# Antibody Fv variants against a DUF4440 domain-containing protein

The target was a DUF4440 domain-containing protein from Actinomycetes.

Target sequence: MPEHNPAVEAAMELELALLTPKIRSSPERVGALLHPDFHEFGASGRHWSRAAIIASLAATTGQGPRPVAVSVMRGAQLAPDLVHLTYDTEYDGSRAHRSSLWRRIDGRWLLYFHQATPFSERAV

Starting Fv, each chain numbered sequentially: VH: QVQLVQSGAEVKKPGSSVKVSCKASGGTSTYYEIHWVRQAPGQGLEYLGYILLEYDFDNYNEKFKGRVTITADKSTSTAYMELSSLRSEDTAVYYCARSERRDGGKAFSYWGQGTMVTVSS VL: DVVMTQSPLSLPVTLGQPASISCRSSQSLLSSNGLSGLYWFQQRPGQSPRRLIYKVSNRDSGVPDRFSGSGSGTDFTLKISRVEAEDVGVYYCMQRIGLQFTFGQGTKLEIK

This is the structural model for those sequences.
């Protein structure tokens, strides 16, 4: 029964879309997926505002295709307008646990908050 | 009830482009995806890509990346698929199909009638 | 690159007898990110495809209960408990993993 939650599946699709180079390189498309009050704690520990992350993604264009491996994605609908996703990523040997909160505003799911926590097999 | 109506048959020369339209009517939601699938004569279904209209998010089968462009006009509820640098192997019936996002994993609920595209020299 | 392999590609069946169509994927649904599914479509002669089964085993509204889907991981099956004349056509499986969608080659069901 948890696997058939349409809100969770919609948020998962949009989370995966944000990981694609096509979306990330377009300020307009990234902005269309971010809540007006979006912010995140990045893998480096940096706190990013909505405007800062849009500008940062636009500035990193020109990197070749780089697969971001996504695994262990799980979701829960915590409220009618709130979905929580967790998953792991791997990119160039770097791994992170990730948490996203998606909010539904006027029928649209928008990313409200994201946090990445780097980890390694040896971390305690 | 949702209906998808596609544009008419096209005959094209190799190297040119074709743009097929898919107009949705009926239904009450603007939160849906339009997928494009083709079928060469006597062959199976082949997936091309989709657009999620509300977010203007398009994604493609890697095989066709660079040749296929999917767009939409939300004001007319019409999606478009453009295939460039046509080859004879692109001769096929092109279908659009609609997935409702609120239906939770029910992909491809409605299909258009198909558009025959013939590529010949 | 996901490859979906259907077996058999041609399936002659006597009216009233059962039919079984296999679909095998090169990539497991169990190893997917959580946005995944396996679907079955029917295409009658001269018609657009029609969805029969979504998410491995869920029958669409209006699909007779003689159709059933099963499987997990890489191996999936569509069964028809008693084939009727209206079942003639080509059957396709389709896998979704993340943002990628892949059809099998199709199985042509015929009445012999």

All structures and effects described here were computational predictions, and none was confirmed by experiment.

## 1. Heavy-chain Y50G/Y55P

Heavy-chain Tyr50 lay against target Glu13 and hydrogen-bonded to it. Heavy-chain Tyr55 rested on target Leu14, Leu33 and Arg108 and hydrogen-bonded to the Trp109 backbone. Relative to the starting design, Y50G/Y55P was predicted to bind far worse. No reliable binding mode emerged. Losing both rings and their hydroxyls was the likely cause, although the two changes could not be separated.

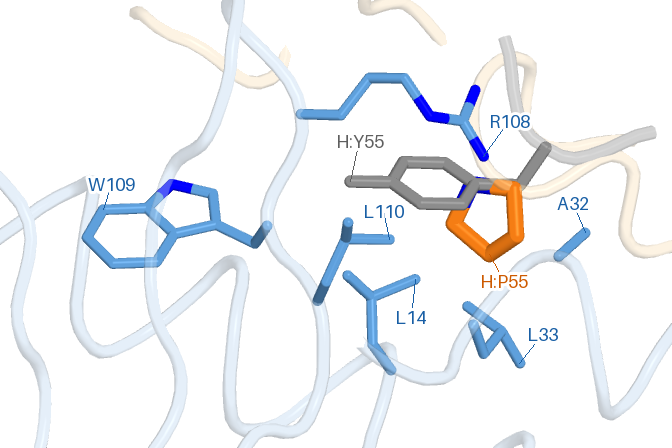
Heavy-chain Y55P overlaid on the starting pose near target Leu14, Leu33, Arg108 and Trp109, with the old side chain gray, the new one orange and target residues blue. Here and below, any dashes link polar atoms that lie close in one sampled model; only those that persist from model to model count as bonds in the text.

## 2. Heavy-chain E54W/D58Y

Heavy-chain Glu54 formed a salt bridge with target Arg108, as heavy-chain Asp58 did with target Lys22 and Arg29. Predicted binding after E54W/D58Y was far worse than that of the current lead, still the starting design. The mutant could not be placed with confidence, plausibly because neutral aromatic rings were poor substitutes for carboxylates facing basic residues.

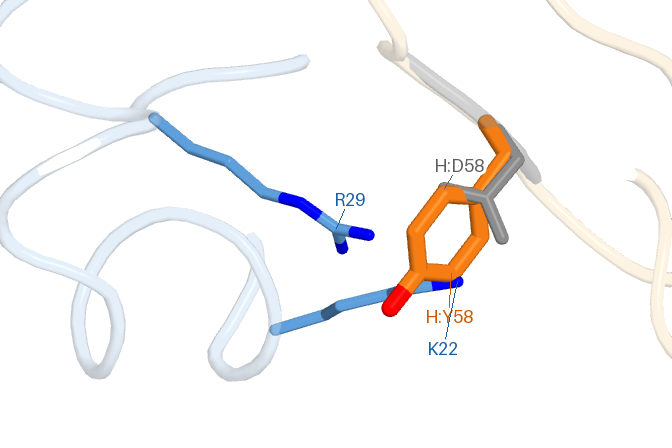
Heavy-chain D58Y overlaid on the starting pose beside target Lys22 and Arg29.

## 3. Light-chain L35D

Light-chain Leu35 sat against a target helix, touching Glu9, Met12, Glu13 and Leu16. The modelled L35D complex was much less tightly bound than that of the current lead, and its geometry was uncertain. Aspartate probably gave up hydrophobic contact while bringing negative charge close to two glutamates.

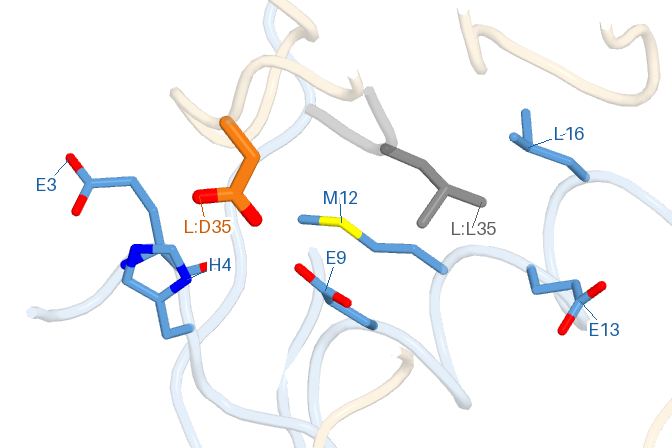
Light-chain L35D overlaid on the starting pose near target Glu9, Met12, Glu13 and Leu16.

## 4. Heavy-chain Y55R

This change replaced only heavy-chain Tyr55, which contacted target Leu14, Leu33, Arg108 and Trp109. Relative to the current lead, Y55R was expected to bind far worse. No dependable pose was obtained. A flexible cation presumably suited the leucines less well than a ring did, and target Arg108 may have repelled it.

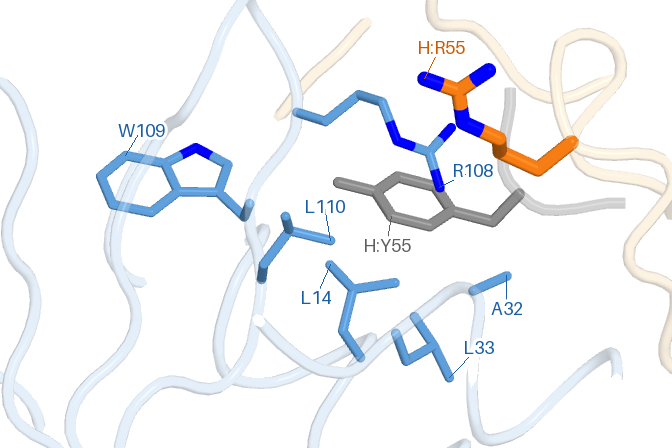
Heavy-chain Y55R overlaid on the starting pose near target Leu14, Leu33, Arg108 and Trp109.

## 5. Light-chain L99N

Light-chain Leu99, in CDR-L3, leaned on target Glu13 and Leu16. Computed binding after L99N was far worse than that of the current lead. The mutant's position on the target was unresolved. Asparagine is close to leucine in size, which suggested that nonpolar character mattered here.

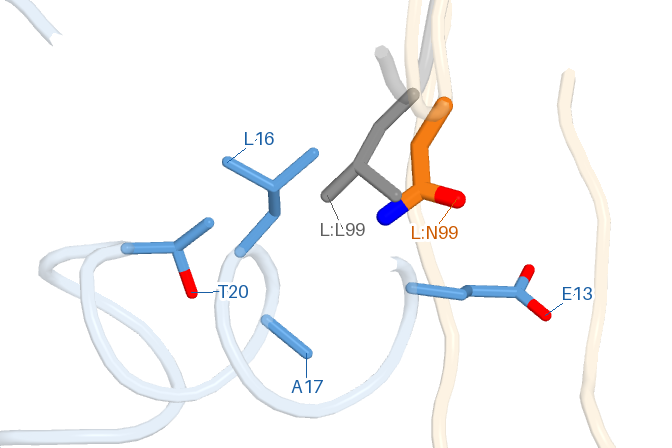
Light-chain L99N overlaid on the starting pose near target Glu13, Leu16, Ala17 and Thr20.

## 6. Light-chain N33I

Light-chain Asn33, in CDR-L1, only grazed target Met73. The N33I complex was predicted to be about as tightly bound as that of the current lead, and the change was not kept. Isoleucine reached target Leu16, Val70 and Ser71, but this extra contact brought no evident benefit.

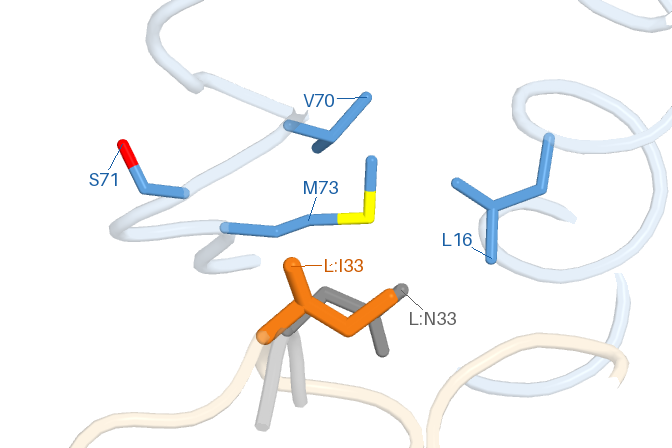
Light-chain N33I with target Leu16, Val70, Ser71 and Met73.

## 7. Heavy-chain Y50R/light-chain L35E

Heavy-chain Tyr50 and light-chain Leu35 both touched target Glu13, and the leucine also met target Glu9, Met12 and Leu16. Relative to the current lead, Y50R/L35E was predicted to bind far worse. New contacts could not be assigned reliably. The added glutamate may have been repelled by the acidic helix, as proposed for L35D, but its effect was not isolated.

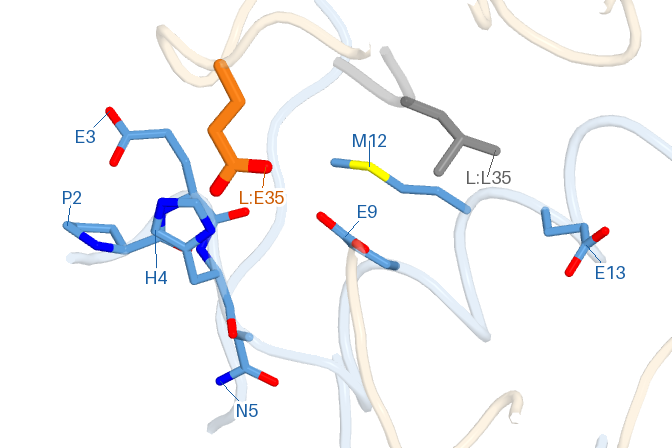
Light-chain L35E overlaid on the starting pose near target Glu9, Met12 and Glu13.

## 8. Heavy-chain D56A/light-chain L35F

Heavy-chain Asp56 made marginal contact with target Arg29, while light-chain Leu35 lay along the helix around target Met12. Modelled binding after D56A/L35F was far worse than that of the current lead. No well-defined complex resulted. Phenylalanine may have been too bulky, the aspartate may have been needed, or both.

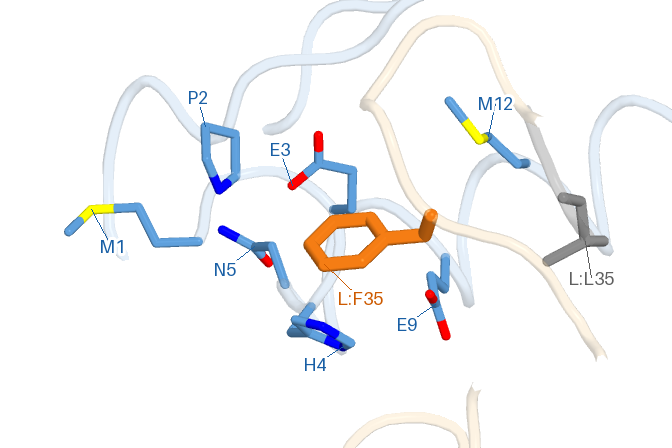
Light-chain L35F overlaid on the starting pose near target His4, Glu9 and Met12.

## 9. Heavy-chain Y50R/light-chain G34L

Heavy-chain Tyr50 hydrogen-bonded to target Glu13, and light-chain Gly34 brushed target Met12 and Met73. The Y50R/G34L complex was computed to be less tightly bound than that of the current lead. Heavy-chain Arg50 formed a salt bridge with target Glu13, which heavy-chain Leu52 now also touched, and light-chain Leu34 met target Val70. These gains apparently did not offset losing the ring, the glycine's flexibility, or both.

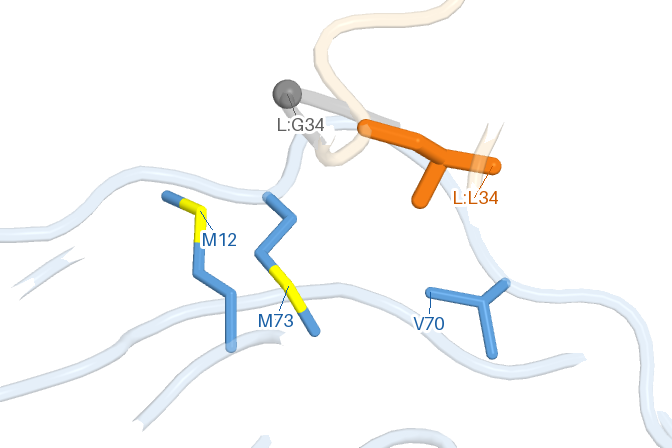
Light-chain G34L with target Met12, Val70 and Met73.

## 10. Heavy-chain D56G

Heavy-chain Asp56, only lightly in contact with target Arg29, was next changed alone. Relative to the current lead, D56G was expected to bind far worse. The mutant had no trustworthy pose. So slight a contact did not explain the loss; glycine may have loosened CDR-H2 or removed a longer-range attraction to the arginine.

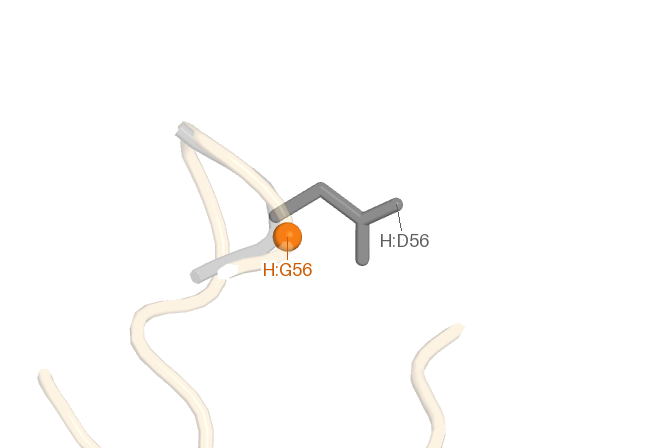
Heavy-chain D56G, with no target residue near enough to draw.

## 11. Heavy-chain Y55A/R101M

Heavy-chain Tyr55 covered target Leu14, Leu33 and Arg108, while heavy-chain Arg101 touched target Ala10 and formed a salt bridge with Glu13. Predicted binding after Y55A/R101M was far worse than that of the current lead. Its placement was uncertain. The result agreed with the other replacements of Tyr55, although losing the arginine could also have contributed.

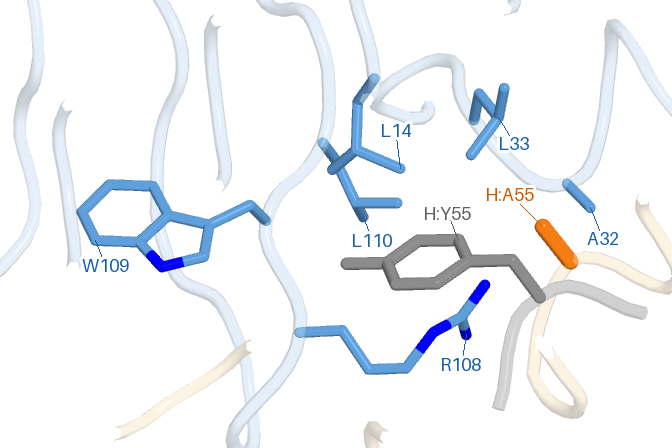
Heavy-chain Y55A with target Leu14, Leu33, Arg108 and Trp109.

## 12. Heavy-chain G104S

Heavy-chain Gly104, in CDR-H3, skimmed target Pro6 and Glu9. The G104S complex was predicted to be more tightly bound than that of the current lead, and this mutant became the lead. Serine only lightly touched the same residues and target Ala10. Elsewhere, target Arg108 gained contact with heavy-chain Tyr31 and lost its salt bridge to heavy-chain Glu54. Serine may have helped by restricting the loop's motion.

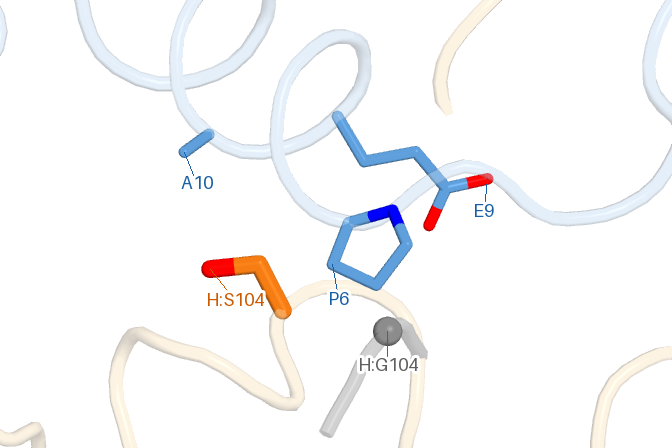
Heavy-chain G104S with target Pro6, Glu9 and Ala10.

## 13. Heavy-chain L53P

Heavy-chain Leu53, in CDR-H2, had no persistent target contact. Relative to the current lead, L53P was predicted to bind better, and it was carried forward with G104S. Proline made no lasting contact either. Heavy-chain Ser104 gained a backbone hydrogen bond to target His4, while heavy-chain Gly105 lost one to target Glu9. The benefit was probably indirect, perhaps from a stiffer CDR-H2.

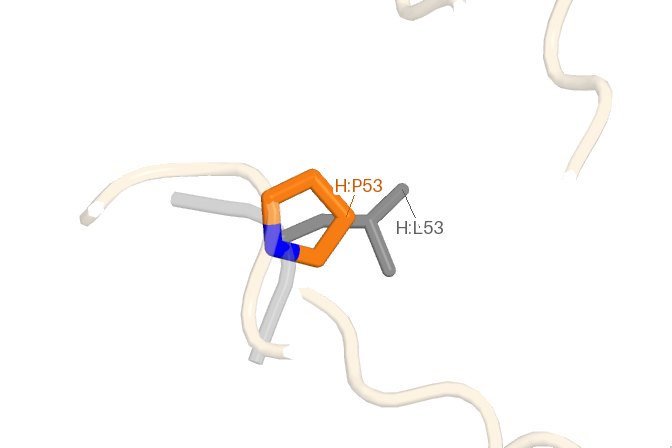
Heavy-chain L53P, with no target residue near enough to draw.

## 14. Heavy-chain S109D/light-chain R96H

Heavy-chain Ser109 did not consistently touch the target, whereas light-chain Arg96 formed a salt bridge with target Glu13. Computed binding after S109D/R96H was better than that of the current lead, and both changes were kept.

Neither new residue held a target contact. Target Glu13 also lost its salt bridge to heavy-chain Arg101 but was no longer close to the like-charged heavy-chain Glu33. Heavy-chain Tyr31 gained contact with target Trp109 and lost a hydrogen bond to the Asp106 backbone. Heavy-chain Tyr55 reached target Ala32, and heavy-chain Arg101 came near the like-charged target Arg104. Better aromatic contact and less repulsion between acids may have outweighed the costs, but neither change could be credited alone.

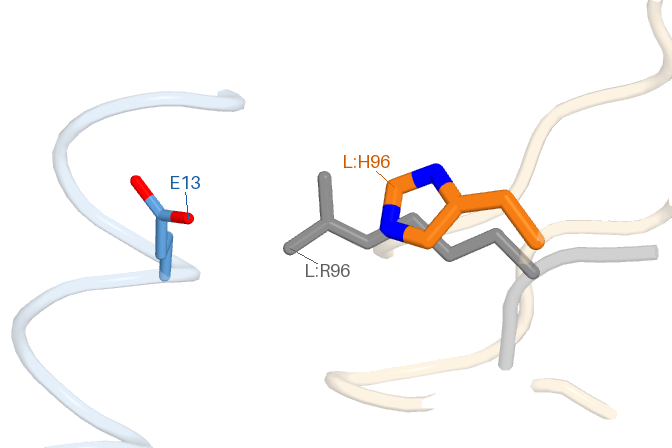
Light-chain R96H with target Glu13.

## 15. Light-chain V56Y

Light-chain Val56, in CDR-L2, made no stable contact with the target. The modelled V56Y complex was about as tightly bound as that of the current lead, which was retained. Tyrosine did not engage the target either, probably explaining the neutral result. Heavy-chain Leu52 and light-chain Leu35 picked up target Glu13 and Leu16, respectively, while heavy-chain Tyr31 left target Gly107.

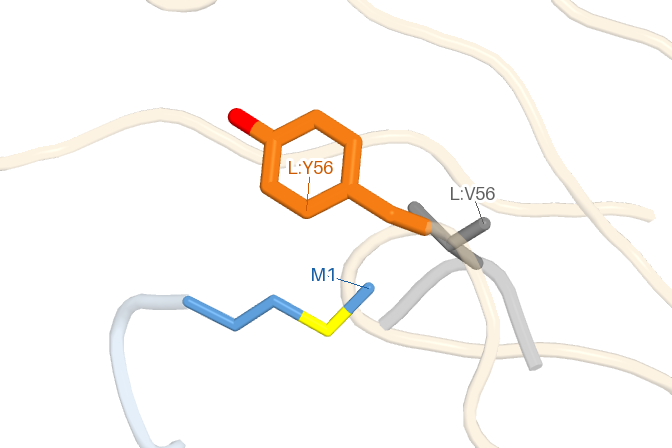
Light-chain V56Y with target Met1.

## 16. Heavy-chain D56K

In the current lead, heavy-chain Asp56 lay against target Arg29, holding it by a salt bridge and a backbone hydrogen bond. Predicted binding after D56K was far worse than that of the lead. Lysine paired with target Glu28 instead, and the Fv shifted. Heavy-chain Tyr31 traded target Gly107, Arg108 and Trp109 for Ala10, and heavy-chain Glu33 again approached target Glu13. Reversing the charge opposite Arg29 probably drove this displacement.

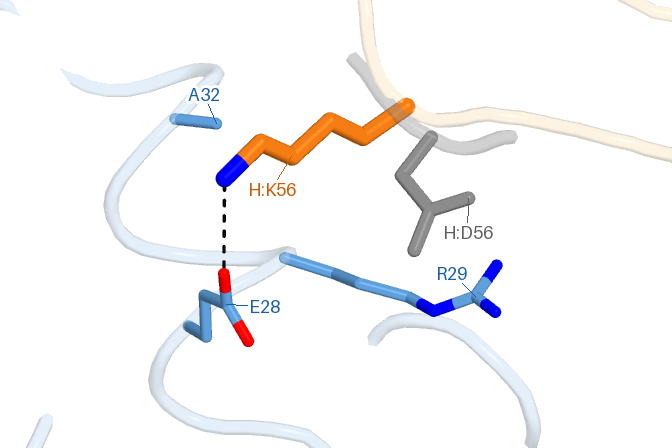
Heavy-chain D56K with target Glu28, Arg29 and Ala32.

## Final design and target preferences

The best design combined heavy-chain L53P/G104S/S109D with light-chain R96H. It was predicted to bind far better than the starting Fv, with a confidently modelled interface.

Final sequence: VH: QVQLVQSGAEVKKPGSSVKVSCKASGGTSTYYEIHWVRQAPGQGLEYLGYILPEYDFDNYNEKFKGRVTITADKSTSTAYMELSSLRSEDTAVYYCARSERRDSGKAFDYWGQGTMVTVSS VL: DVVMTQSPLSLPVTLGQPASISCRSSQSLLSSNGLSGLYWFQQRPGQSPRRLIYKVSNRDSGVPDRFSGSGSGTDFTLKISRVEAEDVGVYYCMQHIGLQFTFGQGTKLEIK

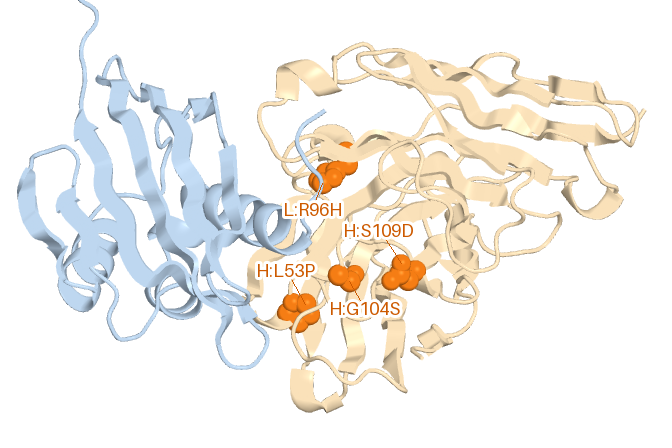
The final complex, with the target pale blue, the Fv pale orange and side chains differing from the start as orange spheres.

The predictions favored aromatic and acidic side chains in CDR-H2. Heavy-chain Tyr55 covered target Leu14, Ala32 and Leu33 and hydrogen-bonded to the Trp109 backbone. Heavy-chain Glu54, Asp56 and Asp58 paired with target Arg108, Arg29 and Lys22, respectively. Around target Glu13, they favored nonpolar leucines at light-chain positions 35 and 99 and, less certainly, a hydrogen-bonding tyrosine at heavy-chain position 50.

Several residues that were never varied also carried the final interface. Heavy-chain Tyr31 lay on target Gly107 to Trp109, and heavy-chain Phe57 on target Ala17 and Ile23. Heavy-chain Arg102 and Asp103 and light-chain Lys55 formed salt bridges with target Glu13, Arg104 and Glu9, respectively.

The predictions disfavored replacing heavy-chain Tyr55 or Asp56, placing an acid at light-chain position 35, and making light-chain position 99 polar. They favored preserving this core while adjusting loop residues that ended up with little direct contact, and added contacts alone did not ensure tighter predicted binding.